Tuning an antibody against a bacterial DUF1905 protein

The target, a bacterial DUF1905 domain-containing protein: MEWVFDGEIFEWRGPAPFFFVAMPESDSAELKDEARSLIYWGQIPVHVVIGDTAFRTALFPKNGRYLVPLKDAVRSAAGIGEGDLITVALRPAWPSDDAPG

The starting antibody Fv: VH: EVQLVESGPALVKPTQTLTLTCSFSGFSLSTSSVHASWIRQPPGKALEWLALILDFEGKEYITYSSSLKTRLTISKDTSKSQVVLTMTNMDPVDTATYYCARIPGFNPFALAAFPLWGRGTLVTVSS VL: QPVLTQPPSASGTPGQRVTISCSGSSSNIGSNDVSWYQQVPGTAPKLLIYGSNYRPSGVPDRFSGSKSATSASLAISGLQSEDEADYYCAAWNDDSDNPIVFGGGTKLTVL

This is the structural model for those sequences.
């Protein structure tokens, strides 16, 4: 199952500058139920696509929504930054999807 | 198994500089990101956070308690798998048990969640 | 004064349910998750709850956490004599001057 949503990139300045796009609250609830067996320390591993850029990351729960972290390498590759409105496609990273390491 | 052990002097004179070392075993700081804090507790009193050191995207981020910022320095020595705290101008009110603690793994929204603590080291500052 | 406010003490009898509150502000509990620690005298703190309501492996399910608005609560059901300890809440504080804050602690007595 795949989720597609729009969101604006924002900075959260904790101990370091982190950049995120937030998954809608209803989509976040559906993903949590679907991927419950993958949750580790509140995080869900996902495959993400933004434009032509594909990457793997972990989602972080905050205030009823999952936040998609956008690391520096991803922002550079996709040509995106704070304040941009982007379309995100993501799906859980099930162990069966990955090649044996 | 990952373990943290604090070490340093048990007794310090007023005005001296305290140096505390947090040694990691079962885990290499040269190959893993550092997410570590120092916390202290004066006898019979509450926990007080002191400092945080965090590796993120190839950069090192350091944060100090504002009231102690001018007296604290936190650093890491990855070759020795150690995190070091120095505190200048010690005073009897700084008598406390000093703990190091860390988060295994990285979660930017759980930075106050420390599942792994050292046993602590008591530092007494003579009057 | 601690940024997070806890009652200085709480008590209960074996088998009862006890709650310990932690009051903060929009910059800490209102925006960030809460952790809870148990400290038996003479030992290091032990993480009981992270992410406001998650238990680490090895923590009994009779410990539970919640938050609403700028407050958090730790609940201990089926109280046992070994639960007698100090309990601390902790959170990230978006105010850069005090980024990690602990509550003042609650001494739980089991009668």
């Amino acid at each position: 199952m795949e989720w597609v949503f729009d969101g604006e990139i924002f900075e959260w300045r904790g101990p370091a500058p982190f950049f995120f796009v937030a998954m809608p609250e209803s989509d976040s609830a559906e993903l949590k139920d679907e991927a419950r067996s993958l949750i580790y320390w509140g995080q869900i591993p996902v495959h993400v696509v933004i434009g032509d850029t594909a990457f793997r990351t972990a989602l972080f729960p905050k205030n009823g929504r999952y936040l998609v972290p956008l690391k520096d390498a991803v922002r550079s590759a996709a040509g995106i930054g704070e304040g941009d409105l982007i379309t995100v496609a993501l799906r859980p990273a099930w162990p069966s999807d990955d090649a044996p390491g | 198994e990952v373990q943290l052990v604090e070490s340093g002097p048990a007794l310090v004179k007023p005005t001296q500089t305290l140096t505390l070392t947090c040694s990691f075993s079962g885990f290499s700081l040269s190959t893993s990101s550092v997410h570590a804090s120092w916390i202290r507790q004066p006898p019979g009193k509450a926990l007080e956070w002191l400092a945080l050191i965090l590796d993120f995207e190839g950069k090192e981020y350091i944060t100090y308690s504002s009231s102690l910022k001018t007296r604290l320095t936190i650093s890491k020595d990855t070759s020795k798998s150690q995190v070091v705290l120095t505190m200048t101008n010690m005073d009897p009110v700084d008598t406390a048990t000093y703990y190091c603690a860390r988060i295994p793994g990285f979660n930017p929204f759980a930075l106050a969640a420390f599942p792994l603590w050292g046993r602590g080291t008591l530092v007494t500052v003579s009057s | 004064q601690p940024v997070l406010t806890q009652p200085p003490s709480a008590s209960g009898t074996p088998g009862q349910r006890v709650t310990i509150s932690c009051s903060g502000s929009s910059s800490n509990i209102g925006s960030n998750d809460v952790s809870w620690y148990q400290q038996v005298p003479g030992t290091a703190p032990k993480l009981l709850i992270y992410g406001s309501n998650y238990r680490p492996s090895g923590v009994p399910d009779r410990f539970s956490g919640s938050k609403s608005a700028t407050s958090a609560s730790l609940a201990i059901s089926g109280l046992q004599s070994e639960d007698e300890a100090d309990y601390y809440c902790a959170a990230w504080n978006d105010d850069s001057d005090n980024p990690i804050v602990f509550g003042g602690g609650t001494k739980l007595t089991v009668l």

The site spans the target's Trp12 to Phe20 stretch, a loop around Trp41, a strand carrying Phe60 and Lys62, and nearby helices. Every structure and binding outcome here is computed, and none has been measured. Residues are numbered sequentially along each chain. Binder residues are marked heavy or light, and each mutant is compared with the template, the best design so far.

1. Q: What does heavy F56V + heavy Y61L + light N32H do? A: The mutant comes out behind in the prediction. In CDR-H2, heavy Phe56 and Tyr61 cover the target's Pro15 to Phe18 stretch, whereas valine only grazes Phe18 and leucine keeps just Ala16. Light His32 trades a hydrogen bond to target Lys62 for contact with Trp12. Lost aromatic cover may matter, but no substitution is isolated.

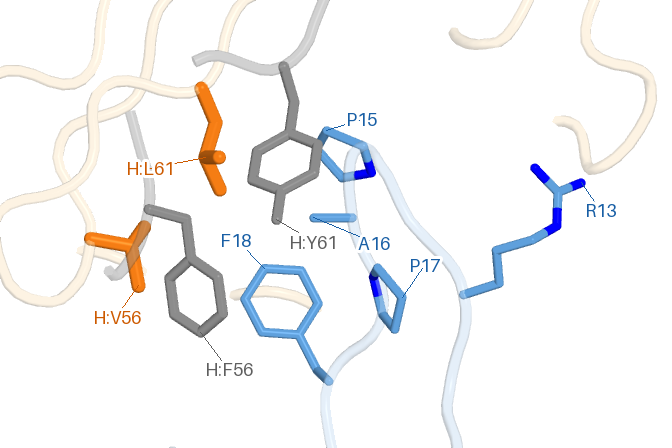
Heavy Y61L and F56V beside target Pro15 to Phe18, with old side chains gray, new ones orange and target residues blue. These views use one predicted model apiece and draw its polar contacts as dashes; the text follows the consensus of the predictions, so the two can differ.

2. Q: How does heavy F56Y + light S96L fare? A: It comes out ahead in the prediction and becomes the template. Heavy Tyr56 keeps a ring against target Ala16 and Phe18, while light position 96 has no lasting contact before or after. The contacts leave the gain unexplained.

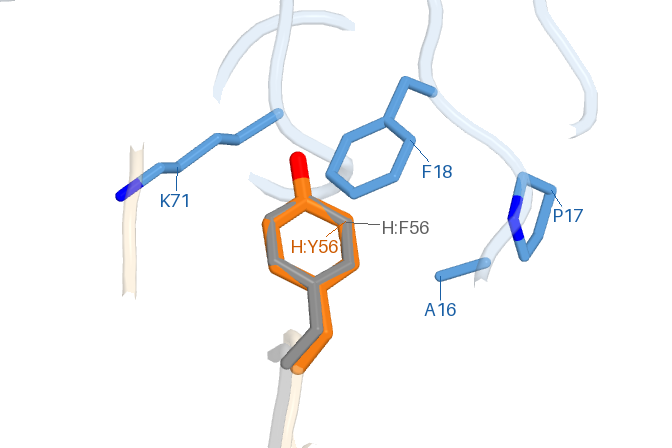
Heavy F56Y with target Ala16, Phe18 and Lys71.

3. Q: What about heavy Y56S + heavy F109E + light S31R? A: The prediction puts it behind. Heavy Ser56 hardly reaches target Ala16 and Phe18. Heavy Glu109 leaves target Trp12, Phe20, Phe60 and Leu67, a greasy patch probably ill suited to charge, and lies against Pro61 and Lys62. Light Arg31 loses its position's backbone hydrogen bond to target Lys62. Any of these could hurt.

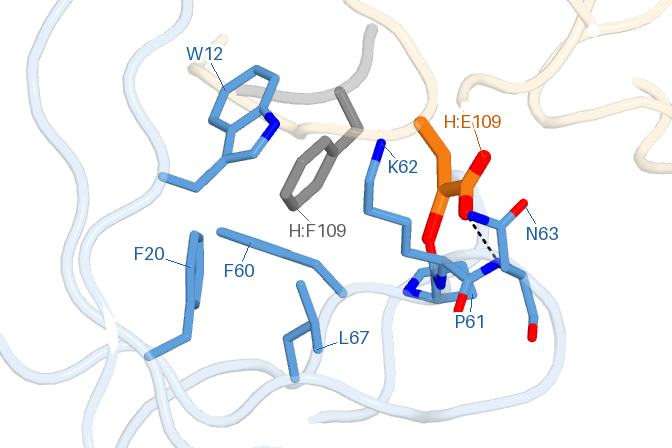
Heavy F109E with target Trp12, Phe20, Phe60 and Lys62.

4. Q: And heavy F109P alone? A: This mutant comes out ahead in the prediction and is carried forward. Proline gives up the phenylalanine's hydrophobic contacts and just brushes target Gln43. However, heavy Leu111 now meets target Trp12 and Phe60, and light Ser31 forms a backbone hydrogen bond with target Asn63. Proline restricts the backbone, so it may favor a better-fitting CDR-H3 shape.

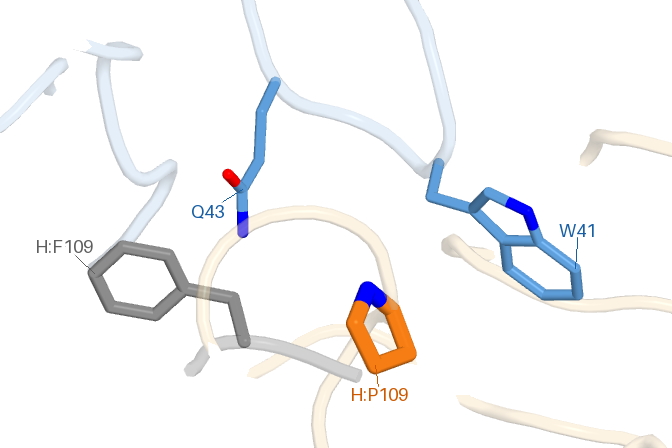
Heavy F109P near target Trp41 and Gln43, with the old binder laid onto the new pose.

5. Q: Where does light S52N + N53D + W92F land? A: Ahead in the prediction, so all three join the template. Light Phe92 in CDR-L3 keeps target Trp12 and Pro15 but releases Gly14, and the two CDR-L2 positions make no persistent contact. Elsewhere, heavy Pro108 gains target Pro69, light Asp33 gains target Pro61 and light Tyr54 gains target Lys32. The benefit may be indirect.

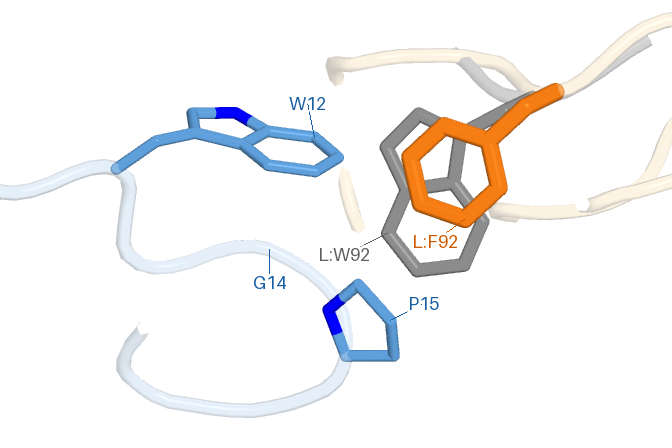
Light W92F with target Trp12, Gly14 and Pro15.

6. Q: What follows from heavy P104L + light D33S + light Y54W? A: The mutant falls far behind in the prediction. Heavy Leu104 still meets target Trp41, and light Trp54 still meets target Lys32 and Ile39. Light Ser33 nearly loses target Pro61. Such modest contact changes do not explain so large a drop.

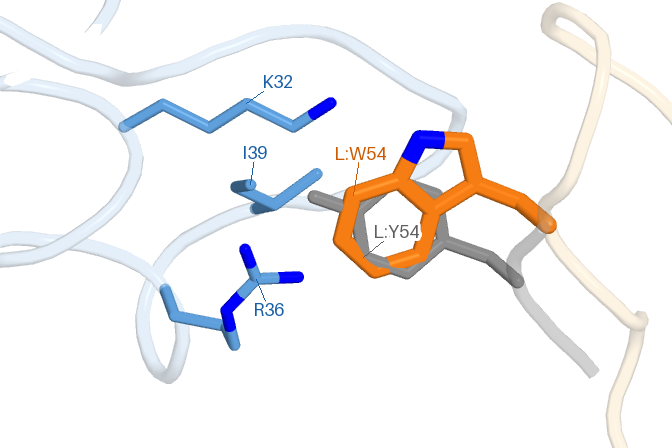
Light Y54W with target Lys32, Arg36 and Ile39.

7. Q: How does light F92L + D94M compare? A: It comes out far behind in the prediction. Light Leu92 keeps target Trp12 but loses Pro15. Light Met94 also rests against Trp12, replacing the aspartate's salt bridge to target Lys62. The pose shifts, and heavy Pro108 and light Ser31 lose backbone hydrogen bonds. The missing ring, the missing charge or both may be responsible.

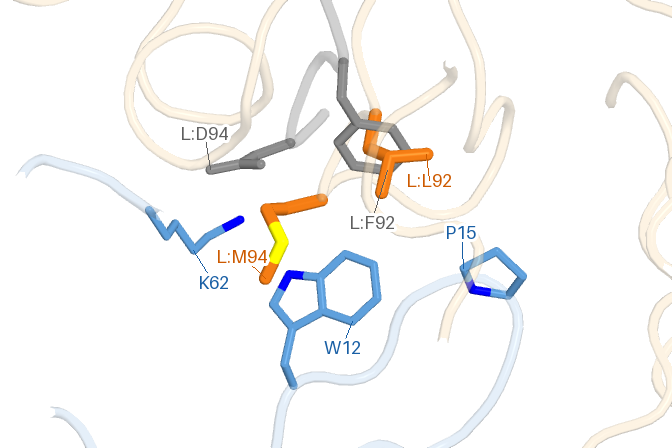
Light F92L and D94M with target Trp12, Pro15 and Lys62.

8. Q: What happens with heavy A110S + light D33V? A: The prediction places it ahead, and it becomes the template. Heavy Ser110 keeps alanine's contact with target Trp41 and adds a hydrogen bond to its backbone. Light Val33 offers target Pro61 a nonpolar neighbor in place of an acid. Light Asp53 also gains a salt bridge to target Lys32. Both substitutions make chemical sense, though their shares are unknown.

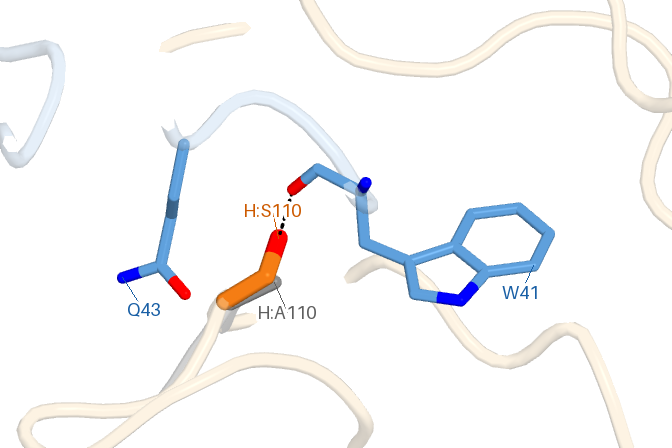
Heavy A110S with target Trp41 and Gln43.

9. Q: Does heavy P108V change anything? A: It comes out about level in the prediction, and the template stays. Like proline, valine nestles among target Phe18, Phe20, Phe60 and Pro69 and keeps the backbone hydrogen bond to Gln43. This pocket apparently does not require proline's ring.

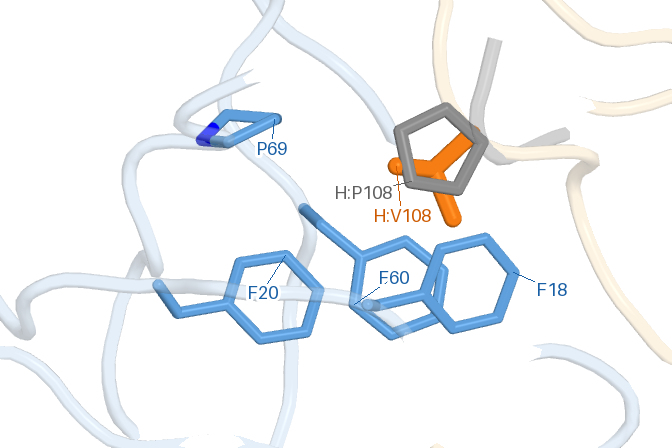
Heavy P108V with target Phe18, Phe20, Phe60 and Pro69.

10. Q: What does light G51R do? A: It ends up far behind in the prediction. The CDR-L2 glycine only skims target Lys32, while arginine reaches Gly42 and Pro61 and hydrogen-bonds to the Gly42 backbone. But heavy Ser110 and light Pro56 stop resting against target Trp41, suggesting that the added bulk disturbs a close fit.

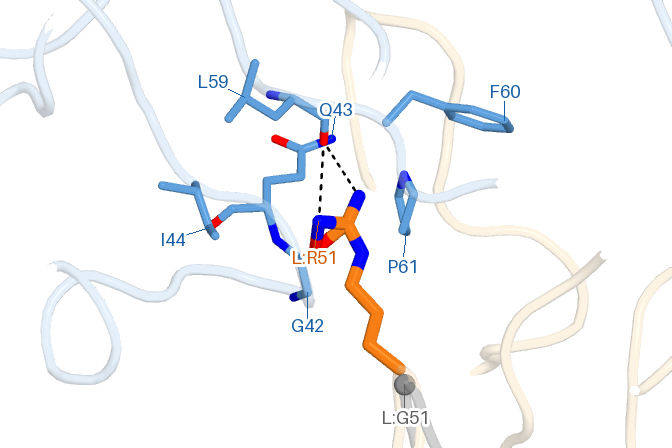
Light G51R with target Gly42, Gln43 and Pro61.

11. Q: How about heavy L111R? A: The mutant trails far behind in the prediction. Arginine retains leucine's contacts with target Trp12 and Pro15 but brings a positive charge near Lys62. Light Ser31 also loses a hydrogen bond to target Asn63. Repulsion, and charge in a hydrophobic spot, are likely costs.

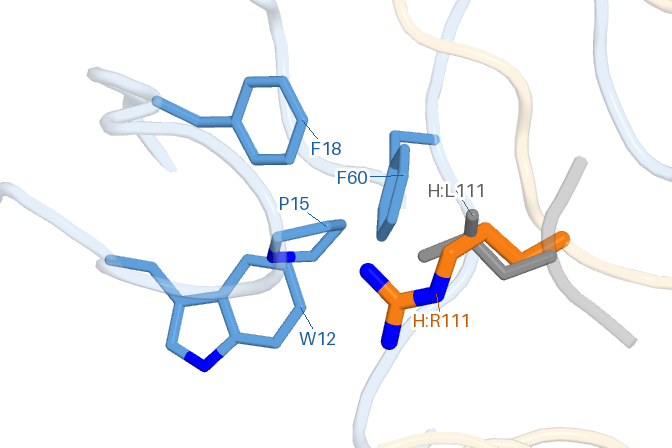
Heavy L111R with target Trp12, Pro15, Phe18 and Phe60.

12. Q: Where does light F92Y land? A: Roughly even with the template in the prediction, and it is not adopted. Tyrosine keeps target Trp12 and Pro15 and adds Gly14. Either ring seems to serve.

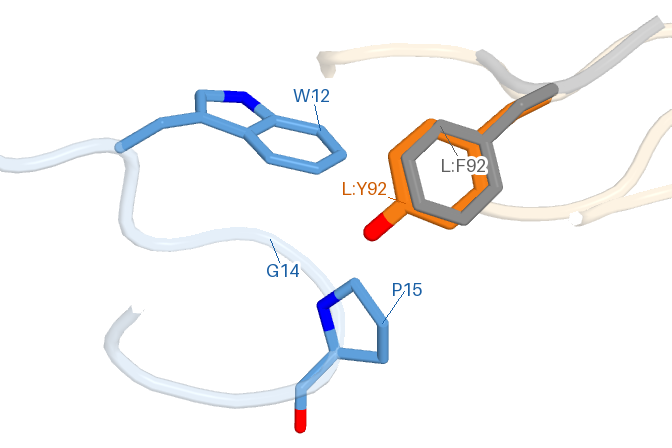
Light F92Y with target Trp12, Gly14 and Pro15.

13. Q: What comes of heavy L54Q + F106P? A: The pair comes out behind in the prediction. Heavy Gln54 swaps contact with target Pro15 for hydrogen bonds to the Gly14 and Ala16 backbone. Heavy Phe106 lies against target Tyr40, Gln43, Pro45 and Ala58, whereas proline only grazes Gln43. Lacking a backbone NH, it also cannot donate a hydrogen bond there. The new polar contacts seem not to repay the losses.

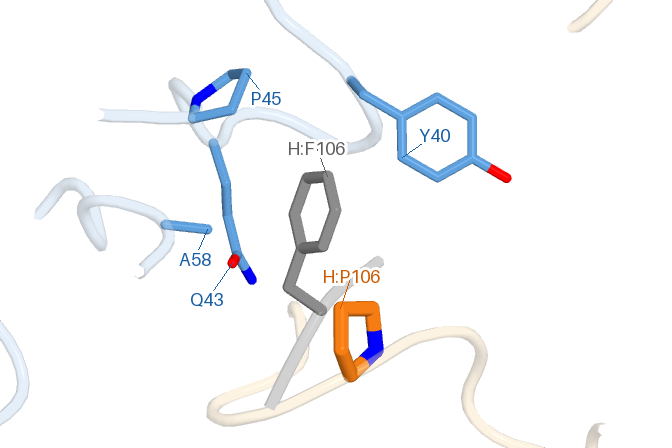
Heavy F106P with target Tyr40, Gln43, Pro45 and Ala58.

14. Q: And light D94P? A: The prediction leaves it far behind, with no reliable placement on the target. Proline removes the charge that paired with target Lys62 and may also distort CDR-L3. New contacts cannot be read.

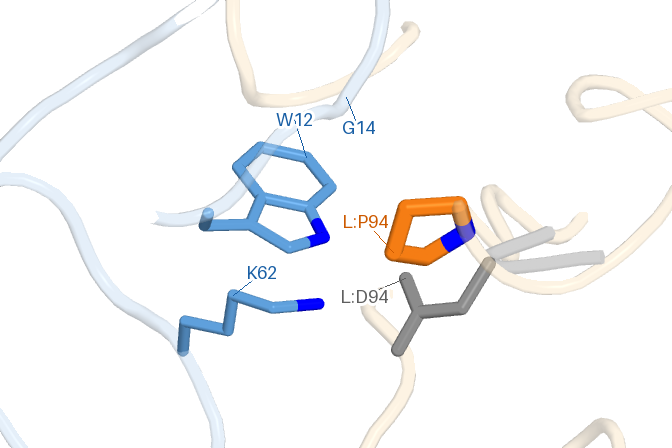
Light D94P laid onto the template's pose, near target Trp12, Gly14 and Lys62.

15. Q: How does heavy P108L fare? A: It comes out about even in the prediction, so proline stays. Leucine keeps target Phe18, Phe20, Phe60 and Pro69, plus the backbone bond to Gln43. As with valine, another aliphatic side chain appears to fill the pocket adequately.

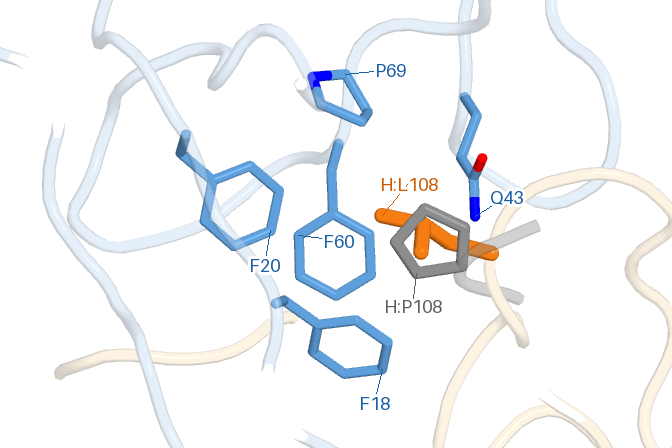
Heavy P108L with target Phe18, Phe20, Gln43, Phe60 and Pro69.

16. Q: What does heavy F106P + light D94F do? A: This mutant comes out behind in the prediction. Heavy Pro106 holds target Tyr40, Gln43 and Ala58 but loses Pro45 and the backbone hydrogen bond. Light Phe94 settles against target Trp12, Gly14 and Pro15, while light Asp95 takes over the Lys62 salt bridge, perhaps softening the loss. Light Ser31 and Asn32 lose their hydrogen bonds to target Asn63 and Lys62.

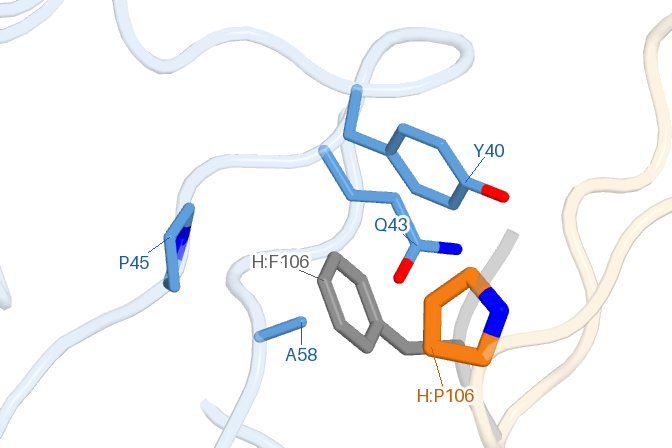
Heavy F106P beside target Tyr40, Gln43, Pro45 and Ala58.

17. Q: What about heavy Y61I + light N32E + light Y50W? A: It lands far behind in the prediction, and its position on the target is uncertain. In the template, heavy Tyr61 covers target Ala16 and Pro17, light Asn32 hydrogen-bonds to target Lys62, and light framework Tyr50 flanks target Trp41 and Gly42. Three parts of the interface change together, so the cause is unresolved.

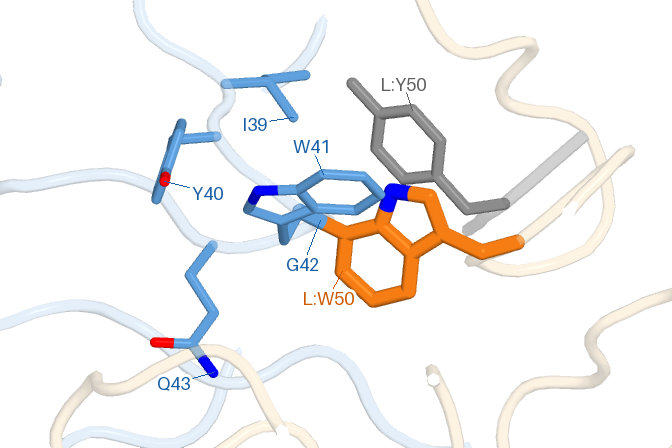
Light Y50W with target Ile39 to Gln43.

The best design overall is mutant 8, which comes out far ahead of the start in the prediction and has a confidently modelled interface. It carries heavy F56Y + F109P + A110S and light D33V + S52N + N53D + W92F + S96L.

Its sequences: VH: EVQLVESGPALVKPTQTLTLTCSFSGFSLSTSSVHASWIRQPPGKALEWLALILDYEGKEYITYSSSLKTRLTISKDTSKSQVVLTMTNMDPVDTATYYCARIPGFNPPSLAAFPLWGRGTLVTVSS VL: QPVLTQPPSASGTPGQRVTISCSGSSSNIGSNVVSWYQQVPGTAPKLLIYGNDYRPSGVPDRFSGSKSATSASLAISGLQSEDEADYYCAAFNDDLDNPIVFGGGTKLTVL

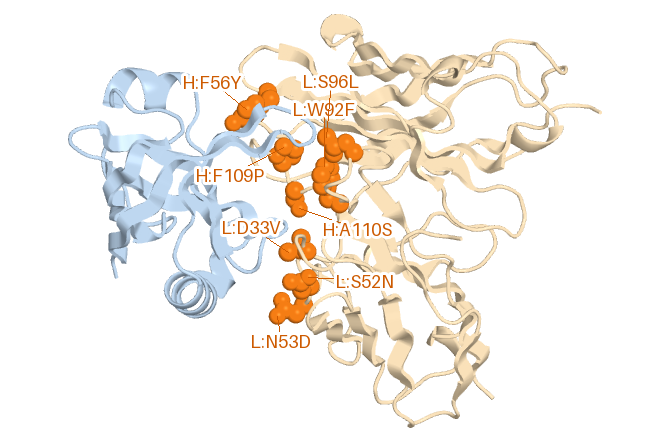
The final complex, with the target pale blue, the binder pale orange and side chains that differ from the start as orange spheres.

So what does this target want? The predictions favor nonpolar cover for its hydrophobic patches. Heavy 108 can be proline, valine or leucine in the pocket by target Phe18 and Phe60. Heavy Leu111 and a light Phe92 or Tyr92 suit target Trp12 and Pro15. Rings at heavy 56, 61 and 106 also look useful, though they were removed only alongside other changes. At heavy 109, proline is favored over phenylalanine despite touching less.

Around that core, the predictions favor matched polar groups: light Asp94 and Asn32 at target Lys62, light Ser31 at target Asn63, light Asp53 at target Lys32 and Arg36, and heavy Ser110 at the target Trp41 backbone. They disfavor arginine at light 51 or heavy 111, and every tested mutant that replaces light Asp94.